Shaping a minibinder against an ATP-binding protein

A phenylalanine sits on a long loop of this ATP-binding protein, just past a proline and a helix that ends in methionine. Glutamates and other polar residues surround it, making a site that is partly greasy and partly charged.

The target: MTLKIINSEERVKLVTGVKIVIFGPYGIGKTSLLKTLNEPTLCLDFEAGLLAVQEWKGDSISLRTWNQARDIACLIGGPNPALKSDSAYSQRHYEHVSSKYNELLPELSKYRCIFIDSITVASRLCLLWAKMQPEAFSERNGKQDMRAAYGLLAQEMMAWLNQFQHIPNKDIVTVGTLGQYLDDFNRPTWLPQCEGAKTASEIPGIVDEVISMVAIKKEDGTEKRSFVCHTINNWGYPAKDRSGSLDMVEEPHLGQLLTKIKTKALSTSTQFTAHN

The starting binder, 93 residues long: MSSKELIDELIKLLDESAKILLFVSEKRDNPSKEERKEILEILKKEYEKLEEMERKLKKVDPDDPFYDDWYRKRLGKYIKIFRILVKYYEERQ

All structures and outcomes here are computed predictions, untested by experiment. Each mutant carries substitutions in the binder and is made from the best design so far.

1. True or false: p.Leu22Gln with p.Asp29Ala weakens predicted binding? False; it barely shifts, and the starting design stays. In the binder's first helix, Leu22 only grazes the target's Phe137 and Gln144, whereas Gln22 rests against target Met132. In the following loop, Ala29 gives up the aspartate's salt bridge to target Lys143. Either both changes matter little or they offset each other.

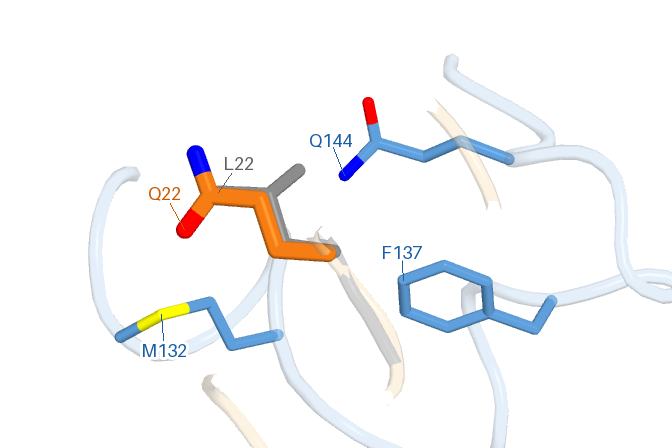
The p.Leu22Gln site near target Met132, Phe137 and Gln144, with the old side chain gray, the new one orange and target residues blue. In every panel, a dashed line is a polar contact in that particular model; the text goes by what most predictions agree on, which may be fewer bonds.

2. Relative to the starting design, is p.Ser25Ala expected to bind more tightly or more loosely? More tightly, and it becomes the best design so far. This first-helix position keeps its contact with the target's Phe137 and trades Lys143 for Gln144. Binder Arg28 now leans on target Lys143, although the Asp29 salt bridge to that lysine disappears. Alanine favors helices and has no hydroxyl to bury, which may suit a spot beside an aromatic ring.

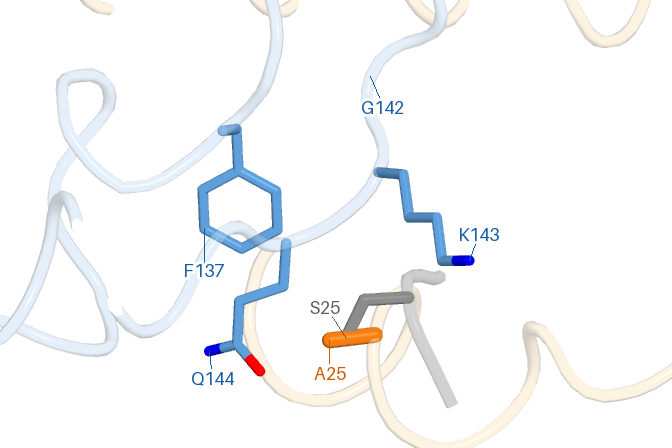
The p.Ser25Ala site with target Phe137, Gly142, Lys143 and Gln144.

3. Which is predicted to bind more strongly, p.Phe66Gly with p.Tyr78Phe or the best design so far? Neither; they look equivalent, so the pair is dropped. In a binder loop, Gly66 keeps a backbone hydrogen bond to the target's His96 but loses the ring's contact with Ser99. In the third helix, Phe78 stays against target Pro134 without the tyrosine's hydrogen bonds to Gln133 and the Met132 backbone. A new salt bridge from binder Asp8 to target Lys100 may help compensate.

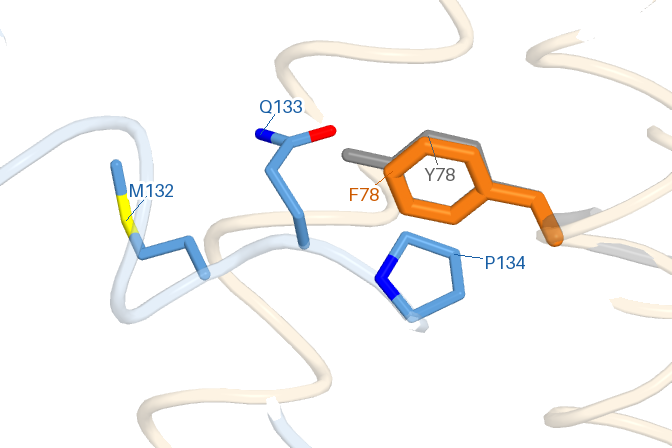
The p.Tyr78Phe site with target Met132, Gln133 and Pro134.

4. Might p.Leu21Tyr with p.Asp63Leu make this a weaker binder in the model? Yes, far weaker, and both are discarded. The binder's Leu21 sits against target Phe137, while its loop residue Asp63 only brushes target Arg92. The mutant cannot be placed reliably, so there are no new contacts to read. A bulky tyrosine could crowd the space by Phe137, but the two substitutions cannot be separated here.

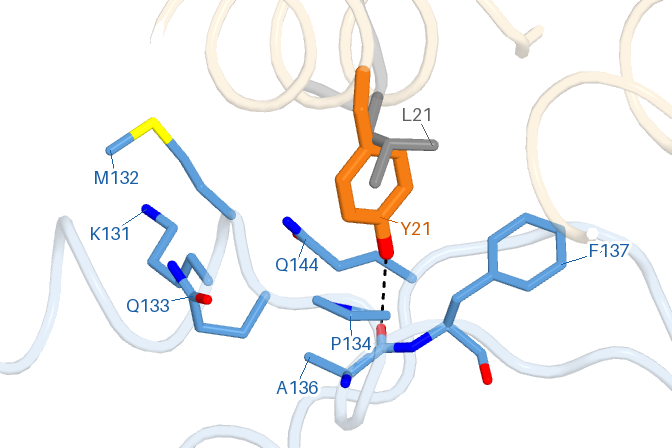
The p.Leu21Tyr site among target residues including Met132, Pro134 and Phe137.

5. True or false: p.Asp63Asn lowers the computed affinity? False; it hardly moves, and the substitution is left behind. Asparagine skims the target's Arg92 just as aspartate does, suggesting that a negative charge at this loop position contributes little.

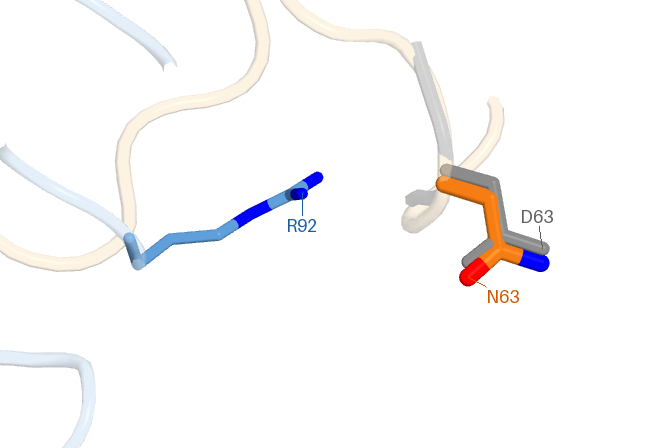
The p.Asp63Asn site beside target Arg92.

6. Is the mutant with p.Ile7Ala, p.Lys77Ala and p.Lys80Arg a tighter or a looser binder in the prediction? Looser, so it is set aside. Ala7 loses a faint contact with the target's His96. In the third helix, Ala77 still touches target Pro134 but gives up the lysine's packing and salt bridge with Glu135. Arg80 keeps the salt bridge to target Glu139, without the accompanying packing. The lost charge pair is a plausible cause, though it is not tested alone.

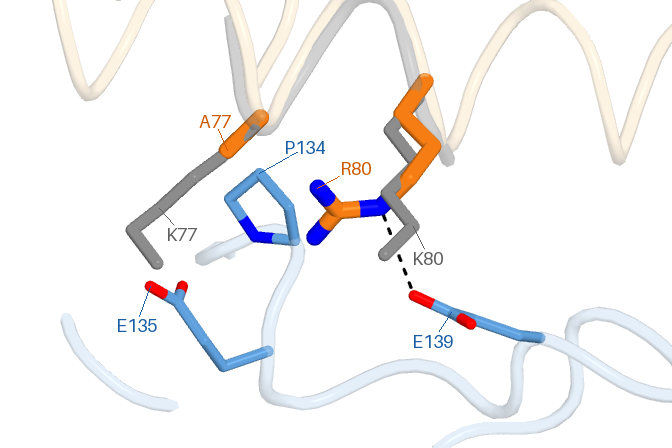
The p.Lys77Ala and p.Lys80Arg sites with target Pro134, Glu135 and Glu139.

7. Rank p.Lys80Ser, p.Ile81Trp and p.Ile84His together against the best design so far: which should bind more strongly? The existing design, by a wide predicted margin, so it stays. Along the third helix, Ser80 abandons the salt bridge to the target's Glu139, and His84 swaps packing against that residue for a hydrogen bond to its backbone. Trp81 extends the isoleucine's reach from target Pro134 and Phe137 to Ser138 and Glu139. Touching more of the loop need not mean fitting it better; crowding and the missing charge could both hurt.

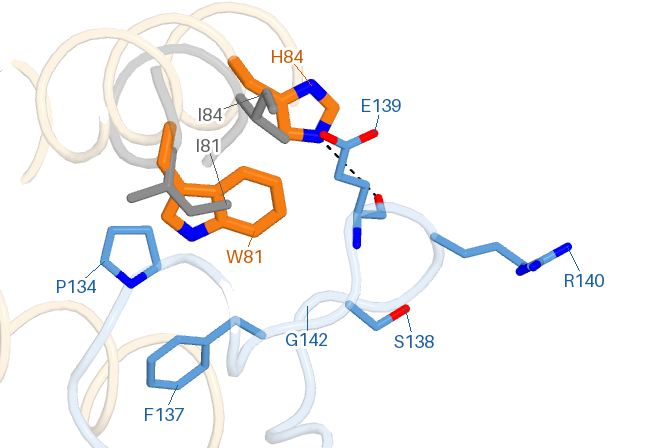
The p.Ile81Trp and p.Ile84His sites along the target loop, including Pro134, Phe137 and Glu139.

8. Would p.Leu21Glu weaken the modelled binding? Yes, severely, and it is rejected. The binder shifts on the target, with Glu21 lying against Met132 where the leucine lay against Phe137. Binder Ala25 also leaves Phe137, and binder Ala18 and Leu22 leave Met132. A carboxylate is costly to bury, so this position probably needs a nonpolar side chain to hold the helix in place.

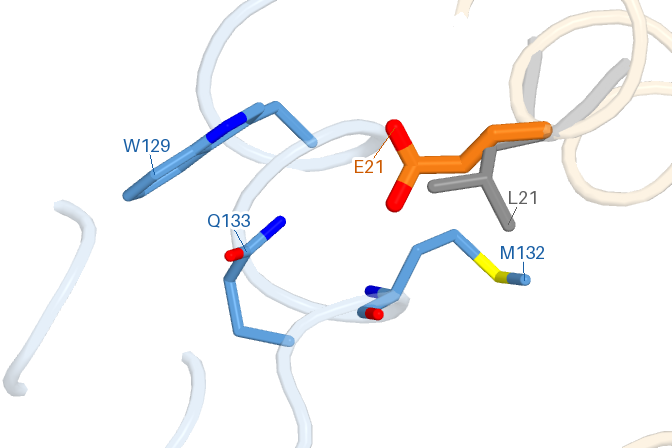
The p.Leu21Glu site, with the old binder laid onto the new pose, near target Trp129, Met132 and Gln133.

9. True or false: p.Tyr67Asp makes a weaker binder, as computed? False; the two are about level, and tyrosine stays. In the binder's loop, Tyr67 lies against the target's Arg92, while Asp67 forms a salt bridge with it. A ring and a negative charge are both reasonable partners for arginine, and here they seem interchangeable.

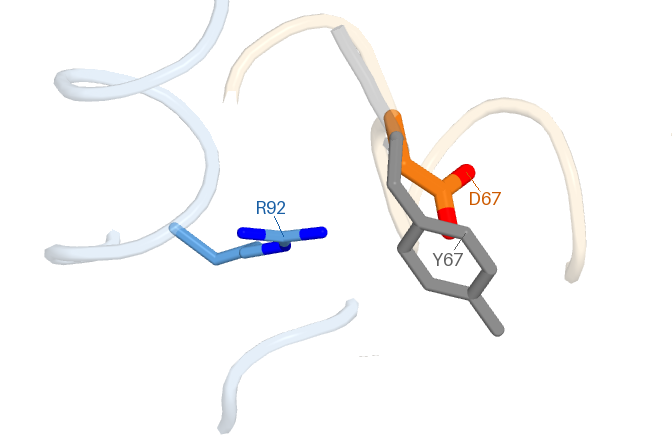
The p.Tyr67Asp site beside target Arg92.

10. Does p.Leu22Phe tighten or loosen predicted binding? It loosens it, so leucine is retained. Both side chains rest on the target's Met132, and the contacts do not explain the loss. The rigid ring may simply fit less comfortably.

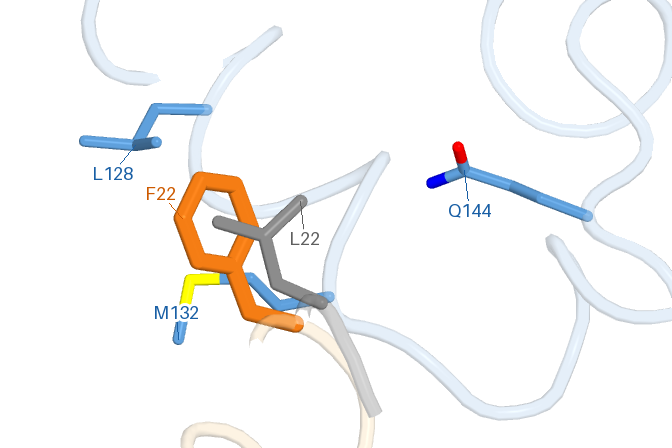
The p.Leu22Phe site with target Leu128, Met132 and Gln144.

11. Which does the model rank as stronger, p.Asp68Ser with p.Tyr78Phe or the best design so far? The mutant appears stronger, and both substitutions carry forward. Loop residue Ser68 touches the target's His96 as the aspartate does. Phe78 again keeps target Pro134 while shedding the hydrogen bonds to Met132 and Gln133. Nearby, binder Asp69 gains a salt bridge to target Arg92, and the backbone of binder Pro65 bonds to target Ser99. The loop may be settling better, but neither substitution can take sole credit.

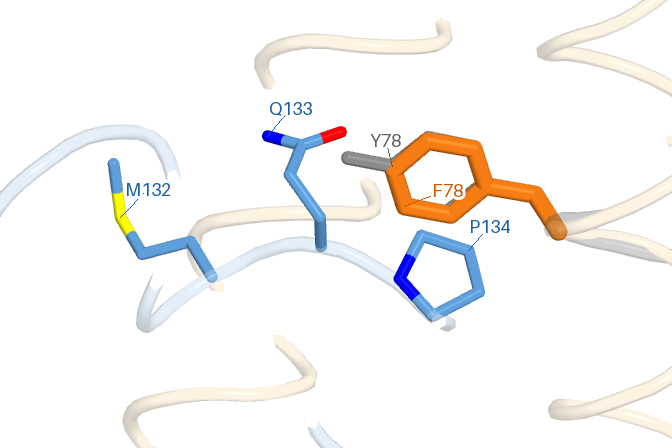
The p.Tyr78Phe site facing target Met132, Gln133 and Pro134.

12. Could p.Lys4Phe with p.Ile84Val reduce the expected affinity? It comes out about equal, and neither is kept. Phe4 reaches the target's Lys100, where the binder's lysine has no lasting contact. Val84 still meets target Glu139 and adds Asn141. Binder Pro65 loses its bond to target Ser99, perhaps cancelling these additions.

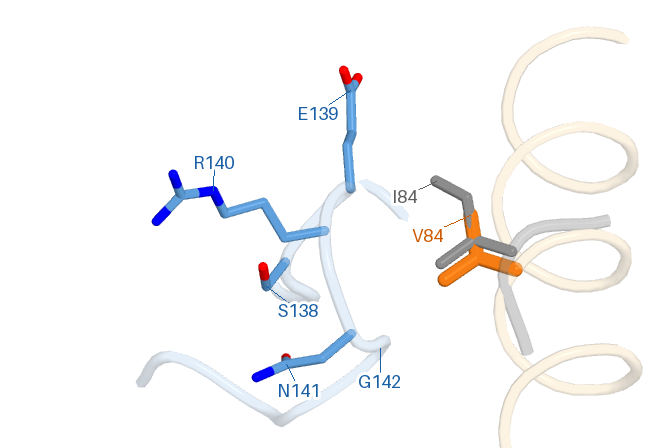
The p.Ile84Val site beside the target loop from Ser138 to Gly142.

13. True or false: combining p.Ala18Ile, p.Leu22Ile and p.Tyr71Phe weakens predicted binding? True, and greatly, so all are dropped. Ile18 puts more bulk against the target's Met132, while Ile22 moves from Met132 to Phe137. Phe71 settles on target His96, which the tyrosine only grazes. The binder's loop also loses its contacts with target Ser99 and the Asp69 salt bridge to target Arg92. Branched isoleucines may sit awkwardly in the first helix, though no single cause is isolated.

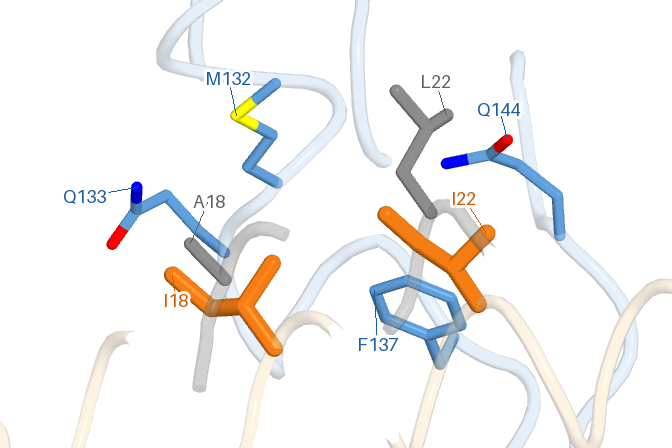
The p.Leu22Ile and p.Ala18Ile sites with target Met132, Gln133, Phe137 and Gln144.

14. Relative to the best design so far, is p.Lys4Phe with p.Phe66Gly modelled as tighter or looser? Neither, and the design stays as it is. Previously free of steady contacts, position 4 now spreads over the target's His96, Ser99 and Lys100. Gly66 gives up target Ser99 and the backbone bond to His96. One ring may be standing in for the other on the same target helix.

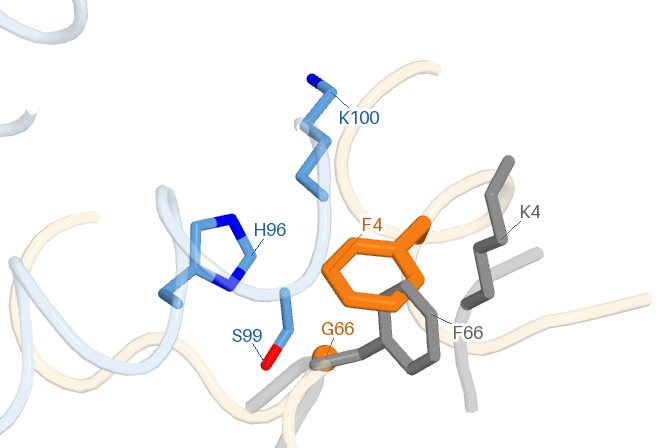
The p.Phe66Gly and p.Lys4Phe sites with target His96, Ser99 and Lys100.

15. Rank the mutant with p.Trp70Phe, p.Tyr71His and p.Arg92Asn against the best design so far: which has the stronger predicted binding? The mutant, and all its substitutions are kept. In the third helix, Phe70 preserves the tryptophan's contacts with the target's Arg70 and Ala88 and adds His93. His71, like the tyrosine, only skims the target, and binder position 92 makes no steady contact either way. Elsewhere, binder Asp15 gains a hydrogen bond to target Asn67, and binder Leu21 reaches target Pro134. The smaller rings may allow a closer fit, but the credit belongs to the group.

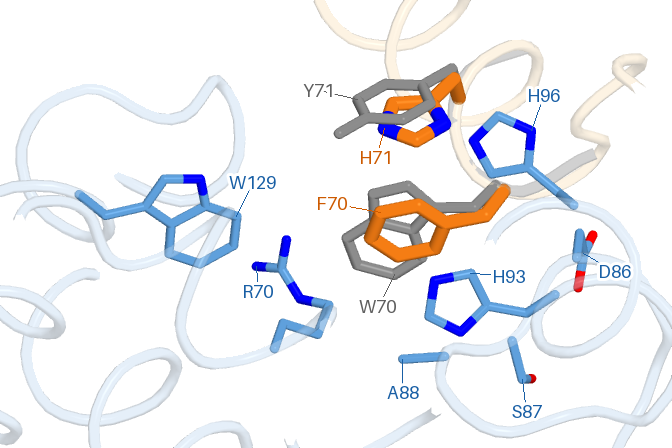
The p.Trp70Phe and p.Tyr71His sites among target residues including Arg70, Ala88, His93 and His96.

That mutant is the best design overall, predicted to bind far better than the start and with a confidently modelled interface. It carries p.Ser25Ala, p.Asp68Ser, p.Trp70Phe, p.Tyr71His, p.Tyr78Phe and p.Arg92Asn.

Its sequence: MSSKELIDELIKLLDESAKILLFVAEKRDNPSKEERKEILEILKKEYEKLEEMERKLKKVDPDDPFYSDFHRKRLGKFIKIFRILVKYYEENQ

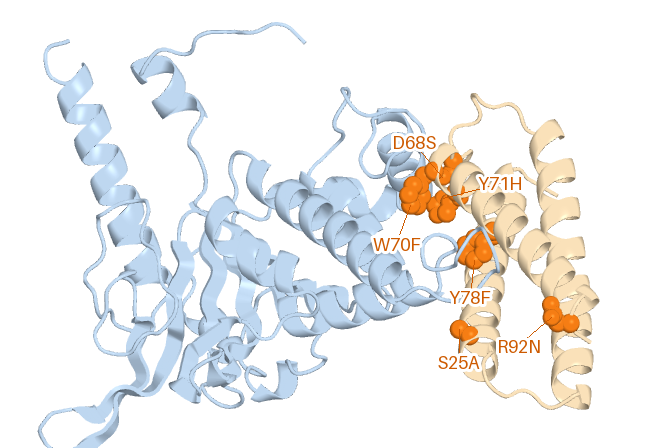
The final complex, with the target pale blue, the binder pale orange and side chains that differ from the start as orange spheres.

For this target, the predictions favor a closely fitted nonpolar face against Met132, Pro134 and Phe137, supplied by the binder's Ala18, Leu21, Leu22, Ala25, Phe78 and Ile81. The clearest evidence, from single substitutions, supports leucine over glutamate at 21, leucine over phenylalanine at 22 and alanine over serine at 25.

Around that face, the favored design offers positive side chains to the target's acids: binder Lys73 to Asp86, Arg74 and Lys77 to Glu135, and Lys80 to Glu139. Binder Phe70 fits among target Arg70, Ala88 and His93. The binder's loop from 62 to 68 holds target Arg92, His96 and Ser99 largely through backbone hydrogen bonds and tolerates several side-chain changes.

The predictions argue against a negative charge at binder position 21 and a phenylalanine at 22. Less certainly, because these changes come in groups, they also discourage extra bulk at 18, 21 or 81 and removing the positive charge at 77 or 80.